Student: The target is a heme biosynthesis enzyme from Cytophagales: MSNLSRIESLKSYAEQEPENPFNWYALALEYRVQNPEQALFYFNKLLNEFKVYLPTYFHAASLHSEMNLIEKAQNIYEEGISLAKDQKDNHALRELQNAYQNFLIENDLD

The starting design is an 83-residue minibinder: MEELIEKIRSTDDELEILSALLEILKKRKKKGLSEENLNAILDAAKEKMPLYSIIYAIFYNAGSAPGVEKAIKKLERLRAAVQ

In silico complex, binder last:
């Protein structure tokens, strides 16, 4: 199944419904492996325009860390953890806290 | 509910997983998913990477009837795009 075909469909949905953060999030995920800079563009759009869209934070922080944008990755993890607490999403909170702890260890920030 | 969750756990076929998820949502269209059911679905799907990341986002707000209707639309679009 073609990744390009899925991306084209998602772009069409995002153009039809630009205020729906899910479409931008799905695009970011499709680009994450093959074009991480494009994925980062969509994650940054989500962080700036859809600040309460909790699904963004785990993957955005992880990608920033992979790209050695360490200060930004740390801020995104901290914002995501705070947001998960505010929304009472214990599933996301657990995953974000675990990823953040691993991130701190990997970067000698613990 | 349990049969559909077990089907998700037992298969690696993306279309089968998406179809089972869609059937779950349709059964809860008027009430939404309980927190217990949501956690069970996410636990069953957590081994299905990379699909898991998008499943979480689809089910994120499915605790209400309007949330389920939005999730159904997202899931139908994703399933169609898999082809």
């Amino acid at each position: 199944m073609s990744n390009l075909s899925r991306i084209e469909s998602l772009k069409s949905y995002a153009e039809q419904e630009p205020e729906n953060p899910f479409n931008w999030y799905a695009l970011a995920l499709e680009y994450r492996v093959q074009n991480p800079e494009q994925a980062l563009f969509y994650f940054n759009k989500l962080l700036n325009e859809f600040k309460v869209y909790l699904p963004t934070y785990f993957h955005a922080a992880s990608l920033h860390s992979e790209m050695n944008l360490i200060e930004k990755a740390q801020n995104i993890y901290e914002e995501g953890i705070s947001l998960a607490k505010d929304q009472k999403d214990n599933h996301a909170l657990r995953e974000l806290q675990n990823a953040y702890q691993n991130f701190l260890i990997e970067n000698d920030l613990d | 509910m349990e049969e559909l969750i077990e089907k998700i756990r037992s298969t690696d076929d993306e279309l089968e997983i998406l179809s089972a998820l869609l059937e779950i949502l349709k059964k809860r269209k008027k009430k939404g998913l309980s927190e217990e059911n949501l956690n069970a679905i996410l636990d069953a799907a957590k081994e299905k990477m990379p699909l898991y990341s998008i499943i979480y986002a689809i089910f994120y707000n499915a605790g209400s009837a309007p949330g389920v209707e939005k999730a159904i639309k997202k899931l139908e679009r994703l399933r169609a795009a898999v082809q």

How does it sit on the target?

Tutor: All structures and binding outcomes here are computed predictions, not measurements. The binder's fourth helix lays Ile54, Ala57 and Ile58 against target Phe22, while its Tyr52, Ser53, Tyr56 and Tyr60 form hydrogen bonds. From the fifth helix, Arg77 reaches target Tyr13 and Glu17. This design is our first incumbent, the best so far, on which mutations are made.

Student: Is the Tyr56Phe mutant going to bind the target worse?

Tutor: Yes, it is predicted to be worse. Binder Tyr56 rests against target Pro55 and His91 and hydrogen-bonds to Asp89. Phenylalanine keeps the ring but lacks the hydroxyl, so that bond probably matters, though the mutant has no reliable pose to inspect.

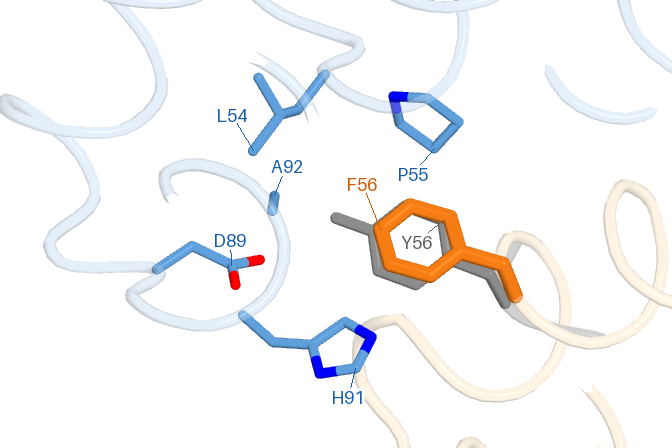
Tyr56Phe, with the old side chain gray, the new one orange, and target residues including Pro55, Asp89 and His91 blue. In every panel, a dashed line is a polar contact in that particular model; the description keeps to bonds found in a majority of the models.

Student: After Tyr60Val, how well does this binder bind?

Tutor: Probably less well than before. Binder Tyr60 covers target Leu54 and Pro55 and hydrogen-bonds to Gln87. The mutant's placement is uncertain, but valine may be too short to span that patch.

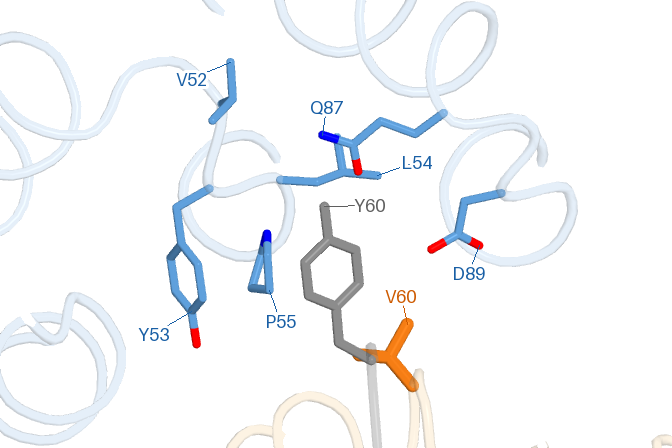
Tyr60Val beside target Leu54, Pro55 and Gln87.

Student: Tell me whether Ala57Ser affects binding.

Tutor: It seems to: predicted binding weakens greatly. Binder Ala57 nestles among target Phe22, Tyr25 and Pro55. No dependable pose emerges for serine; burying a hydroxyl in that greasy hollow is presumably costly.

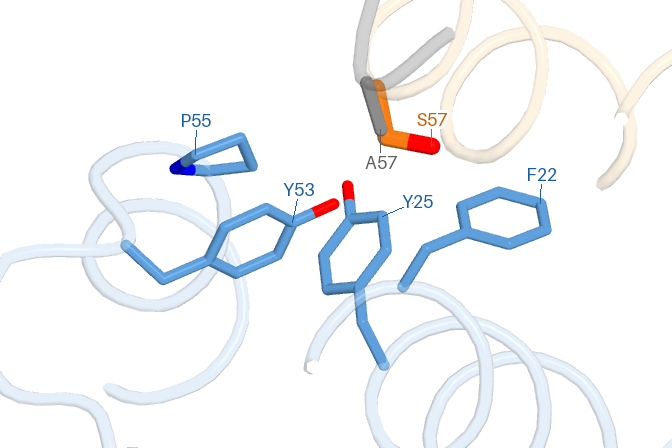
Ala57Ser among target Phe22, Tyr25 and Pro55.

Student: Would a mutant with Tyr52Gly and Tyr60Gln outcompete the incumbent?

Tutor: No, plausibly it would lose badly. Glycine cannot make binder Tyr52's hydrogen bonds to target His91 and Glu95, and glutamine removes the ring over target Leu54 and Pro55. With simultaneous mutations and no trustworthy structure, the blame cannot be divided.

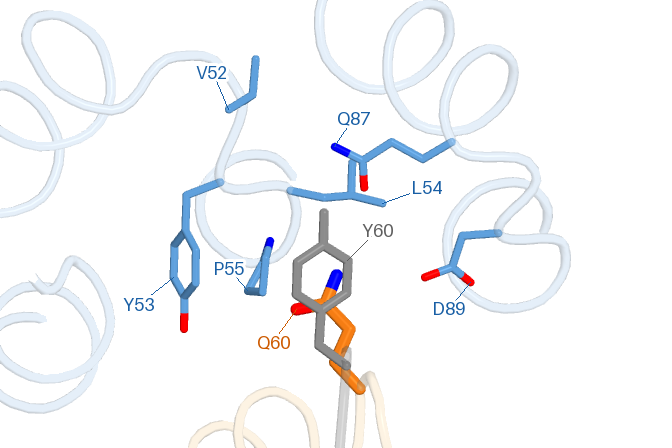
Tyr60Gln near target Leu54, Pro55 and Gln87.

Student: True or false: Arg77Ile would outperform the incumbent.

Tutor: False, it is expected to fall far short. Binder Arg77 lies along target Tyr13 and forms a salt bridge with Glu17. The mutant cannot be placed confidently, but isoleucine is uncharged and branches near the backbone, so it may lack both attraction and reach.

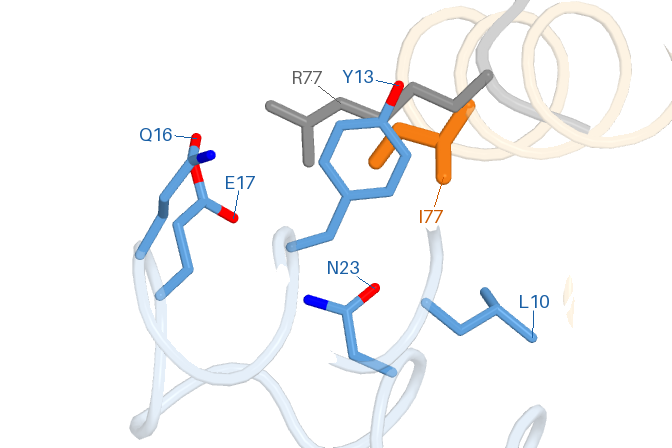
Arg77Ile beside target Tyr13 and Glu17.

Student: Tell me whether Arg77Met with Val82Phe gains or loses affinity.

Tutor: Neither; predicted affinity is about unchanged, so the start remains the incumbent. Binder Met77 loses the salt bridge but still lies on target Tyr13, adding a backbone hydrogen bond there. Binder position 82, also on the fifth helix, moves from target Met1 to Arg6. Flexible methionine may substitute tolerably, or phenylalanine may offset a loss.

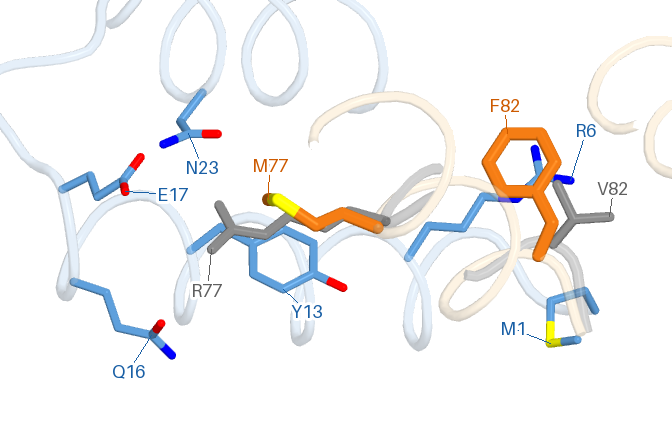
Arg77Met and Val82Phe with target Met1, Arg6, Tyr13 and Glu17.

Student: Is Met49Glu going to bind worse?

Tutor: No, better by prediction, and it becomes the incumbent. Binder Met49, in a loop, has no lasting target contact, and Glu49 only grazes target His59. Binder Tyr60 even lets go of target Leu54 and Gln87. The contacts don't explain this gain.

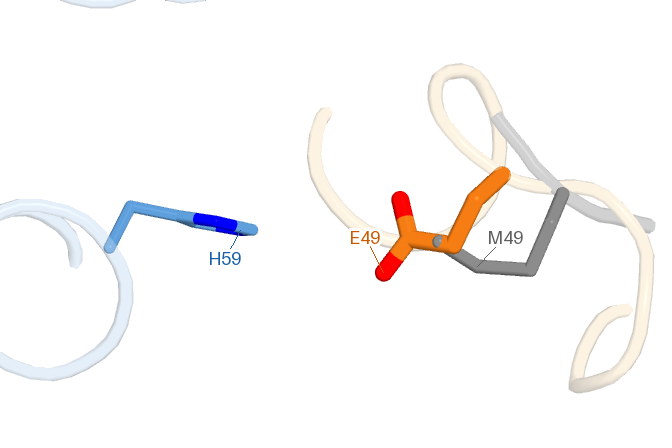
Met49Glu near target His59.

Student: After Val82Tyr, how well does it bind?

Tutor: Probably far better than before, and the mutation is kept. Binder Val82 now only brushes target Arg6, whereas tyrosine settles against it, plausibly because aromatic rings suit arginine's flat, charged end. Binder Glu14 loses its salt bridge to that arginine, but binder Arg77 gains hydrogen bonds to target Tyr13 and Gln16, and binder Tyr56 presses against target Asp89.

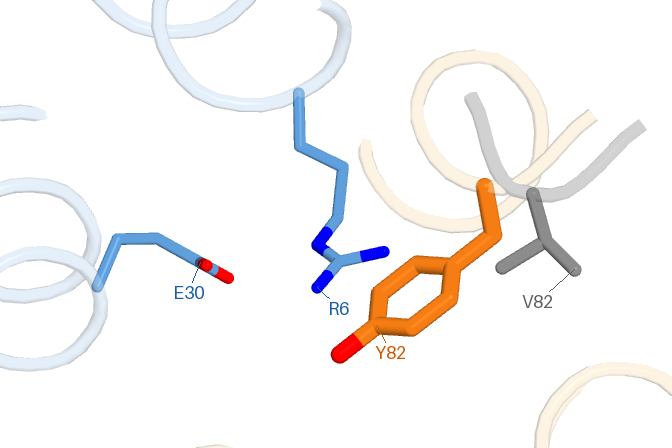
Val82Tyr with target Arg6 and Glu30.

Student: Tell me whether Leu38Lys with Ala81Leu affects binding.

Tutor: It seems to: modelled binding weakens. Binder Lys38, on the third helix, just reaches target Asp89. Binder Leu81 extends beyond alanine's contact with target Arg6 to Met1, Leu10 and Tyr13, but binder Arg77 loses its new hydrogen bonds. Leucine may crowd that neighbour, although neither mutation is tested alone.

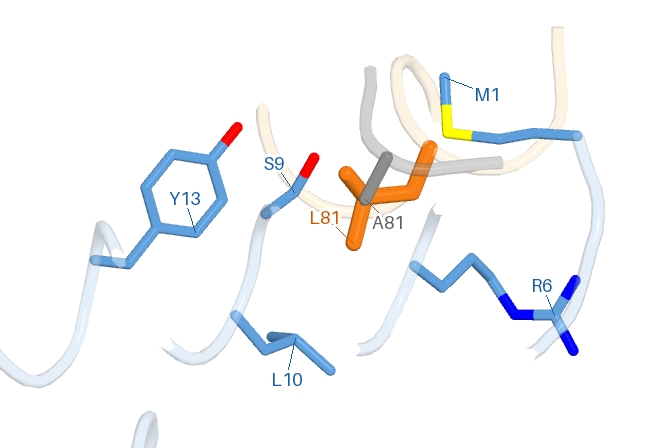
Ala81Leu among target Met1, Arg6, Leu10 and Tyr13.

Student: Would Tyr52Gly alone outcompete the incumbent?

Tutor: No, it would plausibly lose by a wide margin. The hydrogen bonds to target His91 and Glu95 vanish, and glycine offers nothing in their place. It may also loosen the binder's helix.

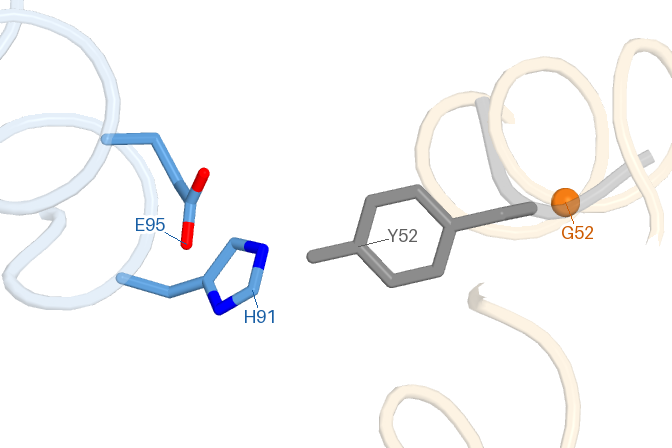
Tyr52Gly opposite target His91 and Glu95.

Student: True or false: Tyr56Met would outperform the incumbent.

Tutor: False, it is predicted to do much worse. Methionine keeps contact with target His91 but loses Pro55 and Asp89. Binder Leu42 and Tyr52 also lose their hold on target His91, suggesting that the tyrosine at 56 organizes this whole corner.

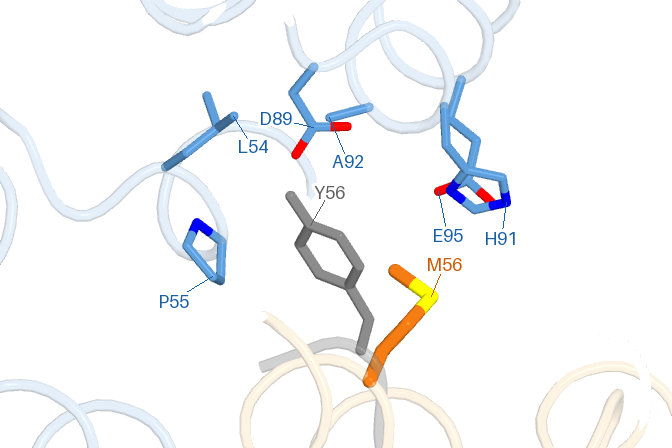
Tyr56Met beside target Pro55, Asp89 and His91.

Student: Does Pro50Ile gain or lose affinity?

Tutor: Neither; computed affinity is much the same, and the incumbent stays. At the start of the binder's fourth helix, isoleucine leans on target Leu29, which proline only skims. That extra contact apparently adds little.

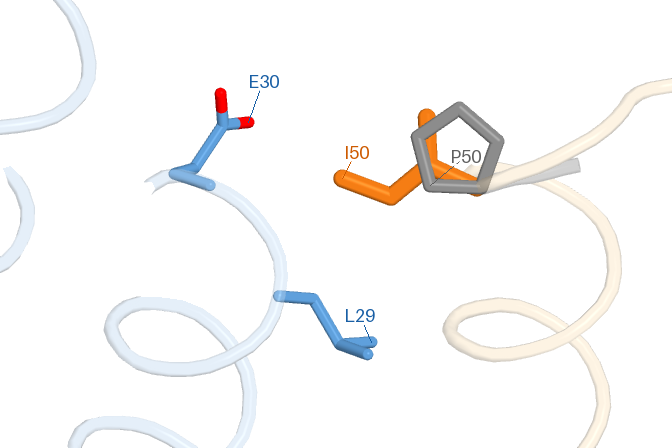
Pro50Ile near target Leu29 and Glu30.

Student: Is the mutant with Tyr60Arg and Leu78Tyr going to bind worse?

Tutor: No, it is predicted to bind better, and both mutations carry forward. Binder Tyr60 touches only target Pro55 in the incumbent; arginine adds Leu54, a hydrogen bond to Gln87 and a salt bridge with Asp89. On the binder's fifth helix, Leu78 has no stable target partner, while Tyr78 meets target Leu10, Phe22 and Ala26. Charge pairing and hydrophobic burial could each contribute.

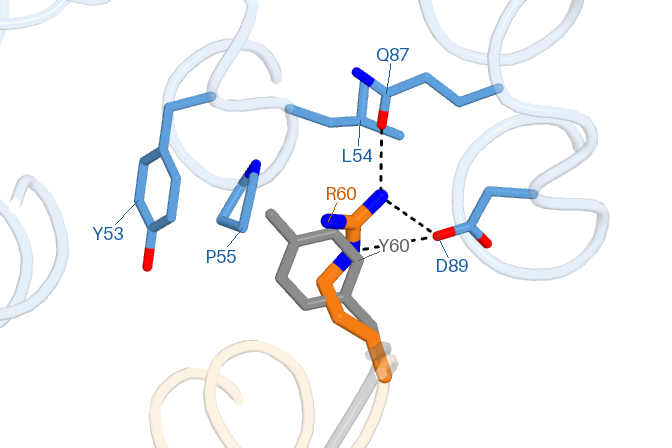
Tyr60Arg with target Leu54, Pro55, Gln87 and Asp89.

Student: After Ala57Phe and Tyr78Ile, how well does it bind?

Tutor: Probably far less well, and no convincing pose emerges. Phenylalanine may overfill alanine's hollow between target Phe22, Tyr25 and Pro55, while isoleucine may fall short of the patch that binder Tyr78 covers. Either could be responsible.

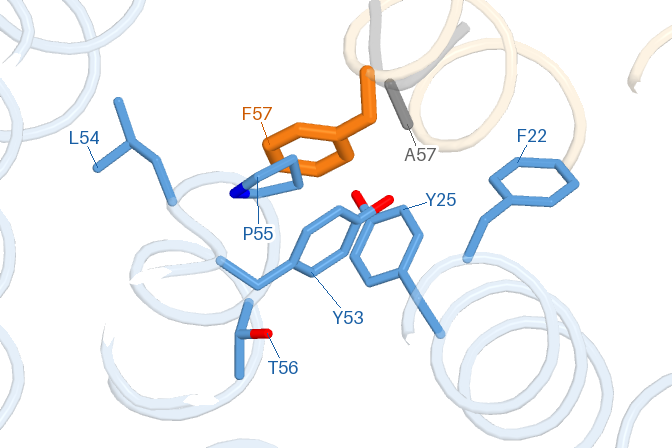
Ala57Phe laid onto the earlier design's pose, among target Phe22, Tyr25 and Pro55.

Student: Tell me whether Arg77Val affects binding.

Tutor: It seems to: predicted binding drops sharply. Binder Arg77 engages target Tyr13, Gln16 and Glu17. Valine, like isoleucine, leaves the pose unresolved, which suggests that short, branched side chains serve poorly here.

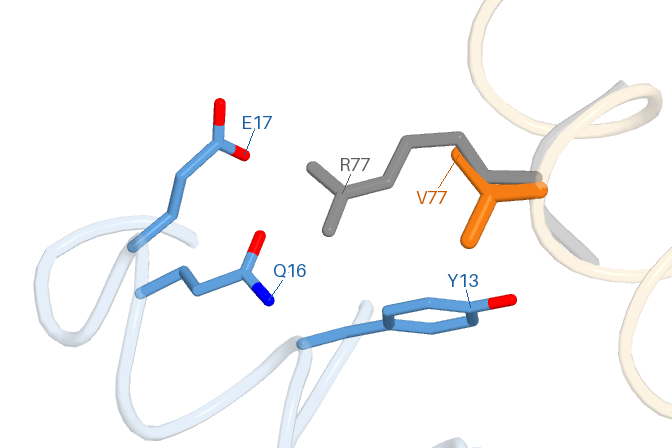
Arg77Val laid onto the earlier design's pose, beside target Tyr13, Gln16 and Glu17.

Student: Would Lys26Leu with Arg60Tyr outcompete the incumbent?

Tutor: No, plausibly it would lose heavily. Binder Tyr60 retains target Pro55 but gives up Leu54, Gln87 and the Asp89 salt bridge. Binder position 26, on the second helix, has no persistent target contact either way. Losing arginine is the likelier cause, though an indirect effect of Lys26Leu remains possible.

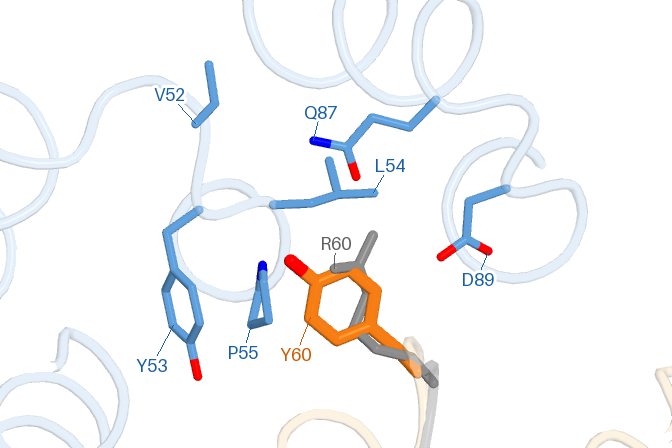
Arg60Tyr near target Leu54, Pro55, Gln87 and Asp89.

Student: Which design is best overall?

Tutor: The one carrying Met49Glu, Tyr60Arg, Leu78Tyr and Val82Tyr, predicted to bind far better than the start, with a confidently modelled interface: MEELIEKIRSTDDELEILSALLEILKKRKKKGLSEENLNAILDAAKEKEPLYSIIYAIFRNAGSAPGVEKAIKKLERYRAAYQ

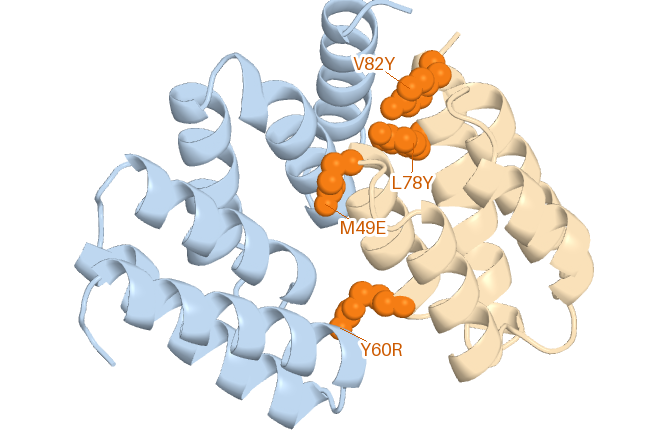
The final complex, with the target pale blue, the binder pale orange and the side chains that differ from the start as orange spheres.

Student: What does this target want from a binder?

Tutor: On the binder's fourth helix, the predictions favor tyrosines at 52 and 56 for hydrogen bonds around target Asp89, His91 and Glu95. They favor a small, nonpolar alanine at 57, flanked by isoleucines against target Phe22, and a long, positive arginine at 60 reaching target Asp89. Glutamate in the preceding loop, at 49, is preferred for unclear reasons.

On the fifth helix, they favor arginine at 77 facing target Tyr13 and Glu17, and tyrosine at 82 against target Arg6. Binder Tyr78 covers a hydrophobic patch, though its benefit appears only alongside Arg60.

They argue against stripping the binder's tyrosines at 52 and 56, putting serine at 57, or placing valine or isoleucine at 77. Extra bulk at 57 or 81 also looks risky, although that evidence comes from paired mutations.